The binder covers a surface made of helix and strand: a mostly helical stretch, rich in glutamine and alanine, and the largely hydrophobic side of the neighbouring β-strands. This surface belongs to an ABM domain-containing protein from Terriglobales, and the sequence shown may be one domain of that protein.

Target: MFVLHVELKVKTGLQQALENTYREVFVPAISPQPGFQSANLLRPVEDGADYRLTLVFDNQSLQQAWVATDVHQQVWPQVESQCVGFSAIGYNTV

Starting binder, a nanobody (VHH): QVQLVESGGGLVQAGGSLRLSCAASGRTSSIEQTGWFRQAPGKERESVAAIIFIDDLTHYADSVKGRFTISRDNSKNTVYLQMNSLKPEDTAVYYCAAYSSDSPPRGIKFDYWGQGTQVTVSS

Modelled complex:
């Protein structure tokens, strides 16, 4: 499987808005995508730490196909607009 | 740094064909996916086609399936969009965009965009 870890630096005061956007907009958009397996949004236990979005796809090509979809073009900006920055690292399971 | 330049746009009659080119320069070895997008006046930009370099997997918008074909020539760092059976509804500015492994932070979106090329399909 391919796993993407996205670190989200959330704008001050927008933590609940990010969680709502994840549940109401992002999850419905990604859930039916070919090769999608799971998504988790992790809230940090420590104040001031970043959120993490964990995405699992059957393979990297299907994750990249998701990035190219119209629905991704529509929903990812809504997540991004609630952050001051983000980064991502991909992994393959062994 | 990756730079993308589109070419091949123009005016064509309905039922005609055009071939768009997306020439990449700079750190082209870091490109993992190239996509074609389009935007008509007063509409939001939409995905048209993409090619994933890992396995040459292609995908297309439903509105262009069977009419458009994306392909690449790695020796020329160029991705093509062959557009057949063109319709007035295909009229738009067409952009190519690249998904790259070298963008810090490593993005989950297309980070590099061309300037666009106009395609006009007359009825």
């Amino acid at each position: 499987m391919f796993v993407l870890h996205v670190e989200l630096k959330v704008k001050t005061g927008l933590q609940q808005a990010l969680e709502n956007t994840y549940r109401e907009v992002f999850v419905p958009a990604i859930s039916p995508q070919p090769g999608f397996q799971s998504a988790n949004l992790l809230r940090p236990v420590e104040d001031g730490a970043d959120y993490r979005l964990t995405l699992v796809f059957d393979n990297q090509s299907l994750q990249q196909a998701w990035v190219a979809t119209d629905v991704h073009q529509q929903v990812w900006p809504q997540v991004e607009s609630q952050c001051v920055g983000f980064s991502a690292i991909g992994y393959n399971t062994v | 740094q990756v730079q993308l330049v589109e070419s091949g746009g123009g005016l064509v009659q309905a039922g005609g064909s055009l071939r768009l080119s997306c020439a990449a320069s700079g750190r082209t070895s870091s490109i993992e996916q190239t996509g074609w997008f389009r935007q008509a006046p007063g509409k939001e930009r939409e995905s048209v086609a993409a090619i994933i370099f890992i396995d040459d997997l292609t995908h297309y918008a439903d509105s262009v399936k069977g009419r458009f074909t994306i392909s690449r020539d790695n020796s020329k760092n160029t991705v093509y969009l062959q557009m057949n059976s063109l319709k007035p509804e295909d009229t738009a500015v067409y952009y190519c965009a690249a998904y790259s492994s070298d963008s810090p932070p490593r993005g989950i979106k297309f980070d590099y965009w061309g300037q666009g090329t106009q395609v006009t399909v007359s009825s």

Residues are numbered sequentially along each chain, not by an antibody scheme. All structures and effects on binding are computed, not measured, and each outcome reflects how a structure prediction model rates the interface. Every step mutates the template, the best binder so far, and its mutations are kept only if the variant comes out ahead.

## Step 1: positions 99 and 109

Mutating CDR3 tyrosine 99 to histidine and lysine 109 to serine puts the variant far behind in the prediction. Tyr99 packs on target Val67, whereas histidine rests on Gln64. Lys109 lies against target Trp76 and Phe86 and forms a salt bridge with Glu80. Serine, short and uncharged, only grazes the rings and loses the bridge, which plausibly contributes.

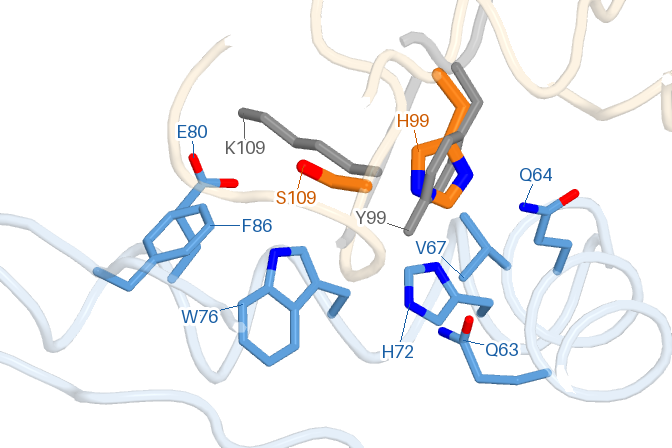
Lysine 109 to serine and tyrosine 99 to histidine near target Val67, Trp76, Glu80 and Phe86, with old side chains gray, new ones orange and target residues blue. Only one of the repeated predictions is pictured each time, with dashes for its possible hydrogen bonds; the description keeps to bonds found in a majority of the models.

## Step 2: positions 33 and 54

With glutamine 33 to leucine in CDR1 and isoleucine 54 to leucine in CDR2, the design comes out behind. Leu33 packs on target Gln64 and Ala68 but cannot make the glutamine's hydrogen bond to the Gln64 backbone. Leu54, branched differently from isoleucine, loses most of the contact with target Gln60. Either mutation could be responsible.

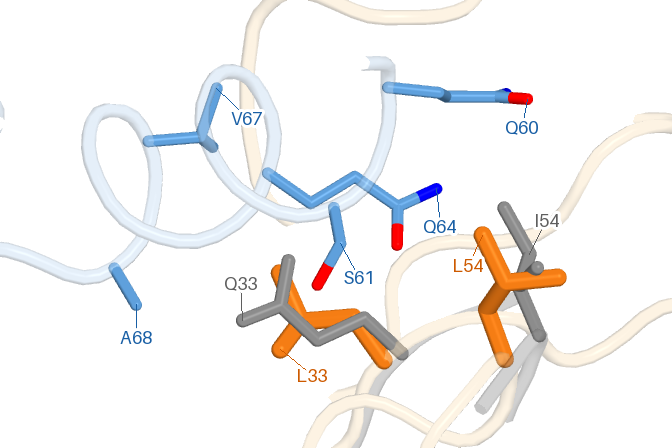
Glutamine 33 and isoleucine 54 to leucine, with target Gln60, Gln64 and Ala68.

## Step 3: positions 106 and 110

CDR3 arginine 106 to serine and phenylalanine 110 to isoleucine leave the variant far behind, and the model cannot place it with confidence. In the template, Arg106 only brushes target Gln60 and Ala88, while Phe110 covers Val67 and Ala68. Losing the broad ring is the likelier cause, though it is not tested alone.

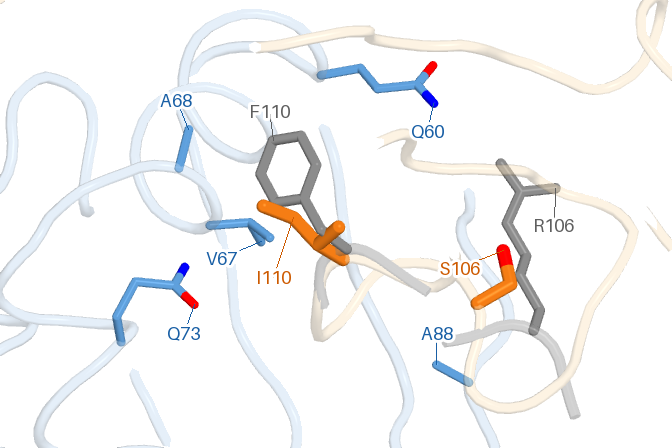
Phenylalanine 110 to isoleucine and arginine 106 to serine, with target Gln60, Val67, Ala68 and Ala88.

## Step 4: positions 105 and 108

Mutating CDR3 proline 105 to alanine and isoleucine 108 to methionine brings the design out ahead, and it becomes the template. Ala105 keeps target Phe86 but leaves Ser87. Met108 retains the packing on target Val6, Trp76 and Phe86 and the backbone hydrogen bond to His72, and trades Ala88 for Leu4 and Leu55. Binder His59 loses target Ala65. Methionine's reach or a less constrained loop may explain the gain.

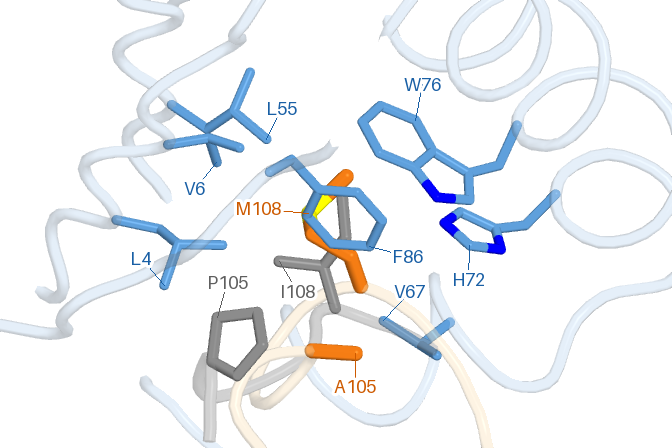
Isoleucine 108 to methionine and proline 105 to alanine, with target Leu4, Val6, Leu55, Trp76 and Phe86.

## Step 5: positions 55 and 105

CDR2 aspartate 55 to threonine, paired with CDR3 alanine 105 to valine, falls far behind in the prediction. Asp55 hydrogen-bonds to target Ser61, which threonine hardly reaches, and binder Ile54 also slips off target Gln60. Valine packs on target Phe86 as alanine does, so the visible losses lie in CDR2.

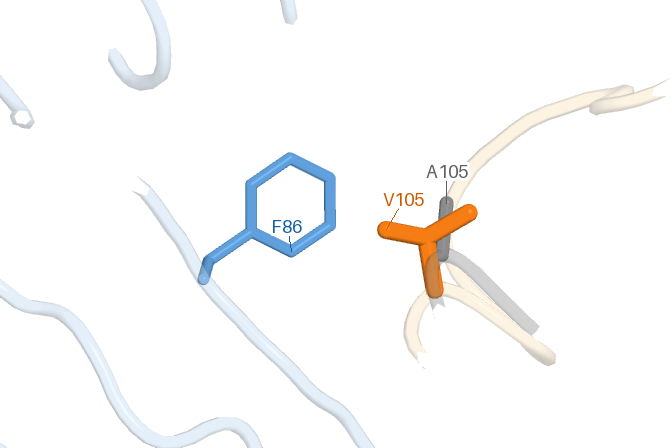
Alanine 105 to valine beside target Phe86.

## Step 6: positions 55 and 110

When aspartate 55 is mutated to proline and phenylalanine 110 to glutamate, the variant comes out far behind, with no reliable binding mode. Proline has no side-chain group to bond with target Ser61. Glutamate would put a charge where the ring covers target Val67 and Ala68, a nonpolar patch unlikely to make up for the water it sheds.

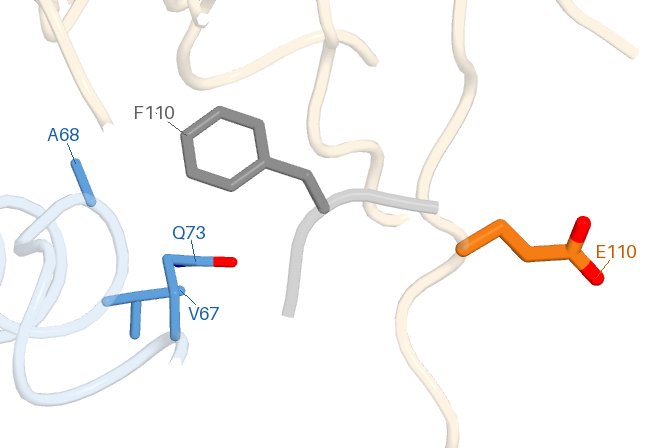
Phenylalanine 110 to glutamate, laid onto the template's pose, with target Val67, Ala68 and Gln73.

## Step 7: positions 106 and 110

Arginine 106 to phenylalanine and phenylalanine 110 to aspartate set the design far behind, and its placement is uncertain. Aspartate is too short and polar to mimic the ring over target Val67 and Ala68. A new ring at 106, where arginine has little contact, does not rescue the variant.

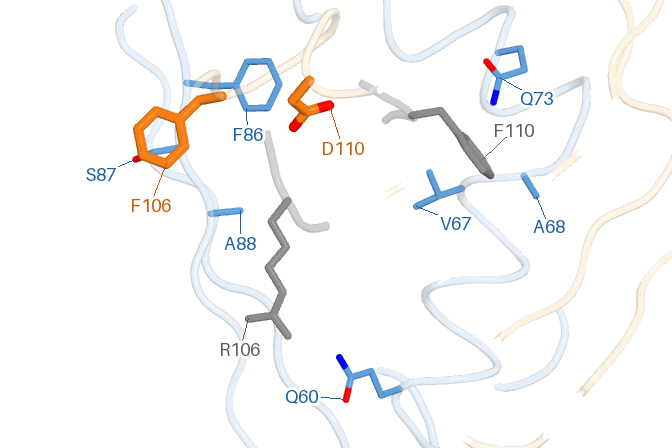
Arginine 106 to phenylalanine and phenylalanine 110 to aspartate, laid onto the template's pose, with target Val67, Ala68, Phe86 and Ala88.

## Step 8: positions 52 and 54

Mutating CDR2 isoleucine 52 to tryptophan and isoleucine 54 to tyrosine leaves the variant far behind and without a trustworthy pose. In the template, Ile52 sits against target Ser61, Gln64 and Ala65, and Ile54 against Gln60. Two large rings may not fit where the loop lies this close to the helix.

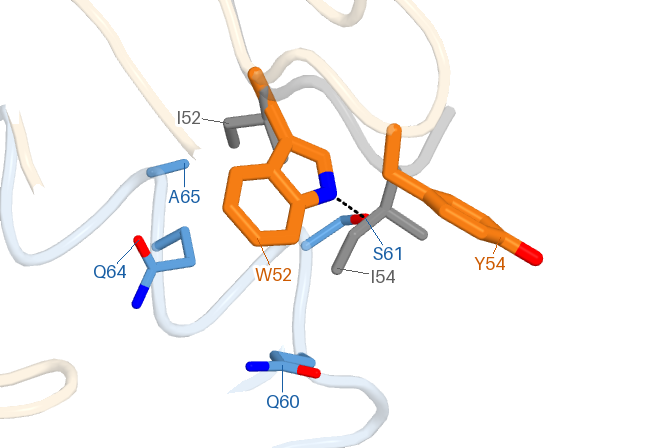
Isoleucine 52 to tryptophan and isoleucine 54 to tyrosine, with target Gln60, Ser61, Gln64 and Ala65.

## Step 9: positions 99 and 104

CDR3 tyrosine 99 to glutamine and proline 104 to tyrosine come out about level, so the template stays. Glutamine gives up most of the packing on target Gln64 and Val67, and binder Glu32 loses its hydrogen bond to Gln64. In exchange, the backbone at 104 bonds to that of target Ala88, and binder Lys109 gains packing on Trp76. Gains and losses may cancel.

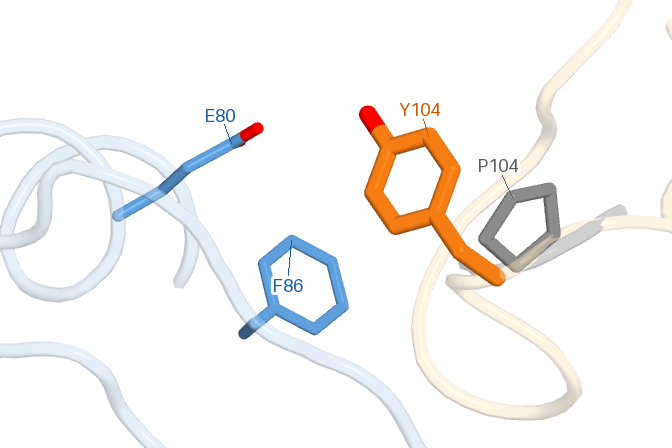
Proline 104 to tyrosine, with target Glu80 and Phe86.

## Step 10: positions 32 and 33

Mutating CDR1 glutamate 32 and glutamine 33 both to serine puts the design behind in the prediction. Both original residues hydrogen-bond to target Gln64, and Gln33 also packs on it. Ser33 still makes a hydrogen bond, but Ser32 scarcely reaches, so the shorter pair probably covers too little of the helix.

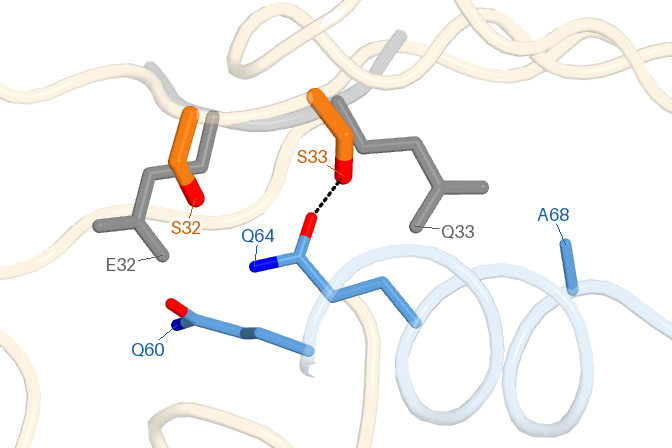
Glutamine 33 and glutamate 32 to serine, with target Gln60, Gln64 and Ala68.

## Step 11: positions 33 and 108

With glutamine 33 to methionine and methionine 108 back to isoleucine, the variant comes out ahead and becomes the template. Met33 loses the hydrogen bond to the target backbone but spans Gln64 and Val67, suggesting that a long, flexible nonpolar chain suits this spot. Ile108 regains target Ala88 and releases Leu4 and Leu55. Binder Ser47 and His59 add packing on target Asp70 and Ala68, respectively. Neither mutation is isolated.

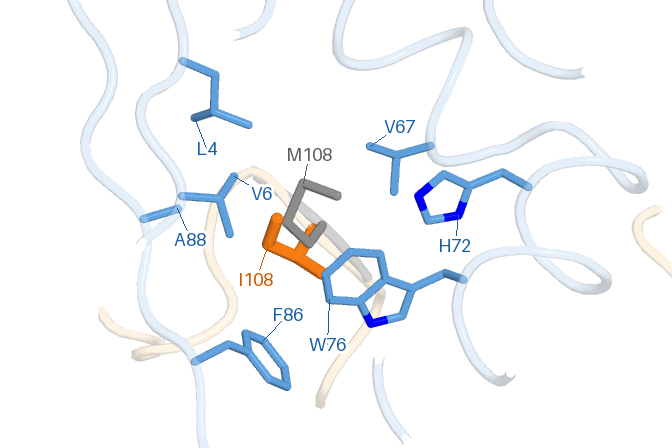
Methionine 108 to isoleucine among target Val6, Trp76, Phe86 and Ala88.

## Step 12: positions 99 and 111

CDR3 tyrosine 99 to leucine and aspartate 111 to serine move the design ahead, and both are carried forward. Leu99 leaves target Gln64 but keeps Val67, a good chemical match. Position 111 has no stable target contact before or after. Binder Pro104 now packs on target Ser87 and makes a backbone-to-backbone hydrogen bond with Ala88, so the benefit may come from how the loop settles.

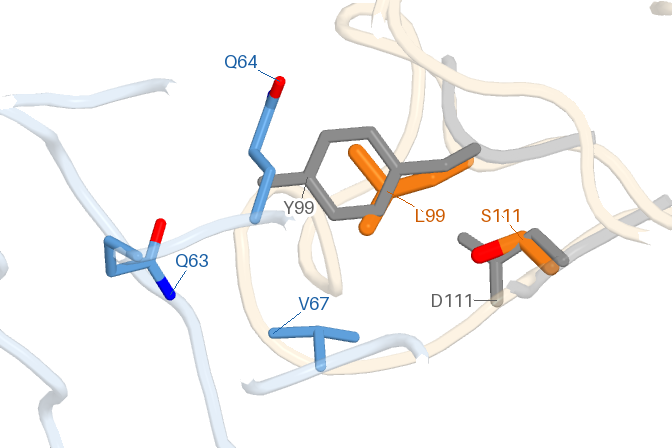
Tyrosine 99 to leucine and aspartate 111 to serine, with target Gln63, Gln64 and Val67.

## Step 13: positions 33 and 104

Mutating methionine 33 to leucine and proline 104 to glycine leaves the variant behind in the prediction. Leucine keeps target Gln64 but no longer reaches Val67. Glycine preserves the backbone bond to target Ala88 but loses the packing on Ser87, and probably loosens the loop.

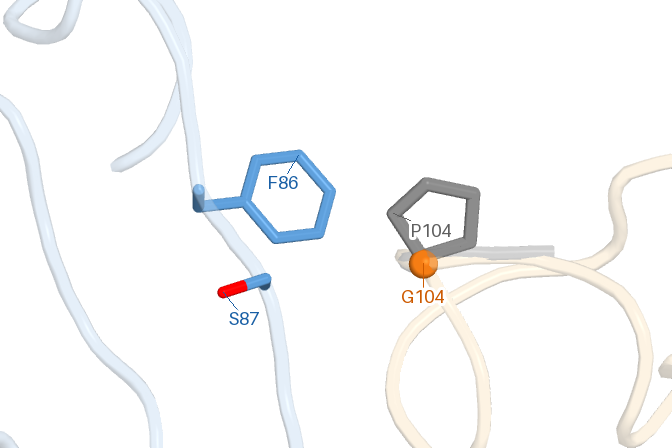
Proline 104 to glycine, with target Phe86 and Ser87.

## Step 14: positions 104 and 109

Proline 104 to glycine, here with lysine 109 to tyrosine, comes out behind. Gly104 now holds neither target Ser87 nor Ala88 firmly. Tyrosine packs on target Phe86 but, like serine in step 1, has no positive charge for Glu80. Binder Ser47 also loses its packing on target Asp70.

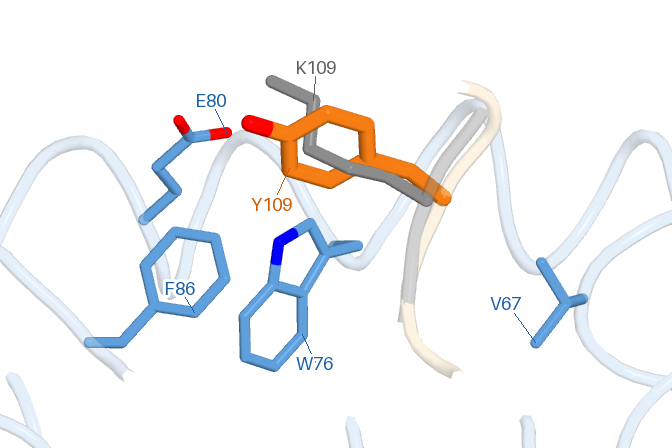
Lysine 109 to tyrosine, with target Trp76, Glu80 and Phe86.

## Step 15: positions 50 and 108

CDR2 alanine 50 to isoleucine and CDR3 isoleucine 108 to valine finish roughly even with the template, which is retained. Ile50 packs on target Ala68, which alanine only skims, and binder His59 shifts from there to Ala65. The smaller Val108 loses target Ala88 but keeps its other contacts. Binder Arg106 picks up Ala88, while Ser47 and Leu57 lose some packing, so contact seems mostly redistributed.

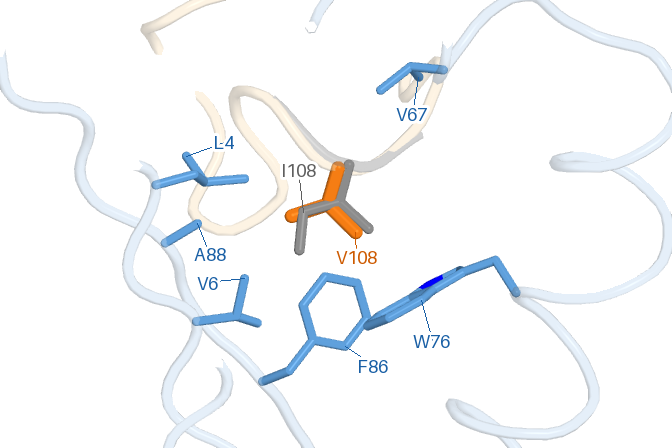
Isoleucine 108 to valine, with target Val6, Trp76, Phe86 and Ala88.

## Step 16: positions 32 and 108

Mutating glutamate 32 to glutamine and isoleucine 108 to threonine makes little difference in the prediction, and neither is kept. Gln32 hydrogen-bonds to target Gln64, which Glu32 hardly contacts in this template. Threonine, shaped like valine, keeps the same contacts as in step 15 despite its hydroxyl. Binder Arg106 packs on target Ala88 and bonds to its backbone, while Pro104 leaves Ser87.

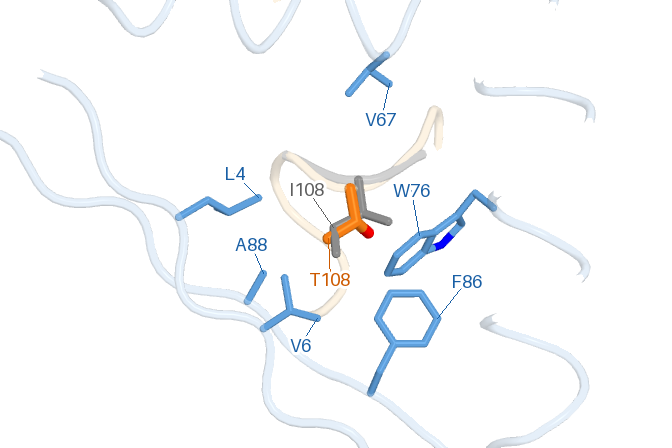
Isoleucine 108 to threonine, with target Val6, Trp76, Phe86 and Ala88.

## Step 17: positions 55 and 104

With aspartate 55 to leucine and proline 104 to glycine, the design drops far behind. Leucine cannot hydrogen-bond to target Ser61, and binder Ile54 and Leu57 come away from Gln60 and Ser61. Gly104 keeps its bond to target Ala88 but loses Ser87. The drop exceeds those of the other Gly104 variants, which points toward CDR2 despite new contacts from binder Ser47 and His59.

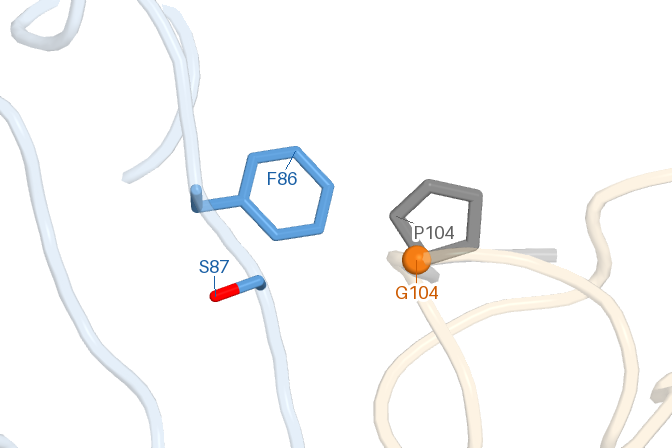
Proline 104 to glycine, with target Phe86 and Ser87.

## Step 18: positions 54 and 99

Isoleucine 54 to proline and leucine 99 to isoleucine come out far behind in the prediction. Ile99 still packs on target Val67, although binder Met33 no longer does. Pro54 loses target Gln60, and binder Asp55 and Leu57 both lose Ser61, suggesting that proline distorts CDR2. A new hydrogen bond from binder Ser47 to target Asp70 does not compensate.

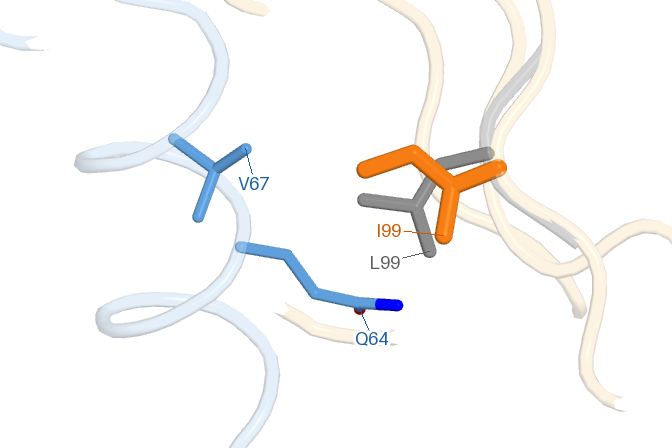
Leucine 99 to isoleucine, with target Gln64 and Val67.

## Step 19: positions 55 and 107

Mutating aspartate 55 to glutamine and CDR3 glycine 107 to histidine puts the variant far behind. Gln55 keeps the hydrogen bond to target Ser61, and His107 keeps the backbone bond to Gln63 while adding packing on Leu4, so these contacts do not explain the result. Binder Ile54, Leu57 and His59 all lose their packing, perhaps because one or both larger side chains push CDR2 off the helix.

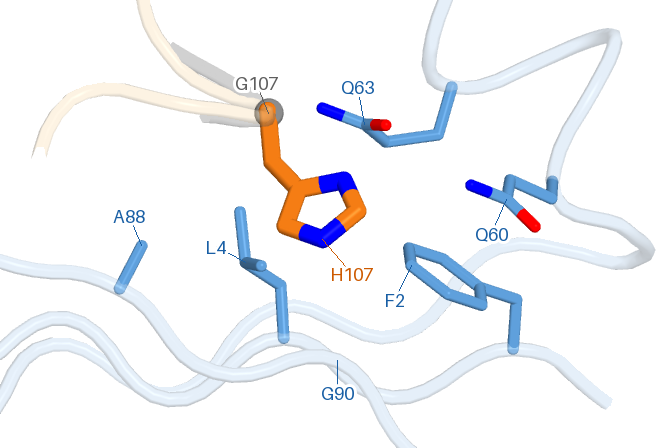
Glycine 107 to histidine, with target Phe2, Leu4, Gln60 and Gln63.

## The resulting design

The best design is the template from step 12, which comes out far ahead of the start and has a confidently predicted interface. It differs by glutamine 33 to methionine, tyrosine 99 to leucine, proline 105 to alanine and aspartate 111 to serine.

Final binder: QVQLVESGGGLVQAGGSLRLSCAASGRTSSIEMTGWFRQAPGKERESVAAIIFIDDLTHYADSVKGRFTISRDNSKNTVYLQMNSLKPEDTAVYYCAALSSDSPARGIKFSYWGQGTQVTVSS

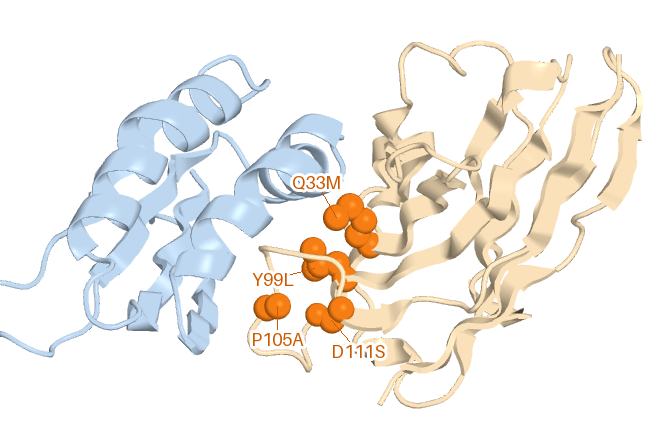
The whole final complex, with the target pale blue, the binder pale orange and side chains that differ from the start as orange spheres.

The predictions favor nonpolar cover for target Val67 and Ala68, supplied jointly by binder Met33, Leu99 and Phe110. Every variant without the ring at 110 loses its pose, though each carries a second mutation. Binder position 108 packs among target Val6, Trp76 and Phe86 and bonds through its backbone to His72. Isoleucine serves there, and methionine, valine and threonine appear tolerated. Nearby, the favored binder has a positive Lys109 for target Glu80, a small Ala105 on Phe86, Pro104 along Ser87 and Ala88, and Gly107 at Gln63.

On the helix from target Gln60 to Ala65, the predictions favor binder Ile52 and Ile54 for close packing and a short, acidic Asp55 at Ser61. A hydrogen bond from 55 does not by itself guarantee a good outcome. In the framework, which is not varied, binder Phe37 packs on target Gln73 and Ser47 bonds to Ala68 and Asp70, while Glu46 remains near the like-charged Asp70.

Judging from paired mutations, the changes to avoid in the binder are large rings at 52 and 54, proline at 54, replacement of Asp55 or Phe110, leucine or serine at 33, glycine at 104 and loss of the charge at 109.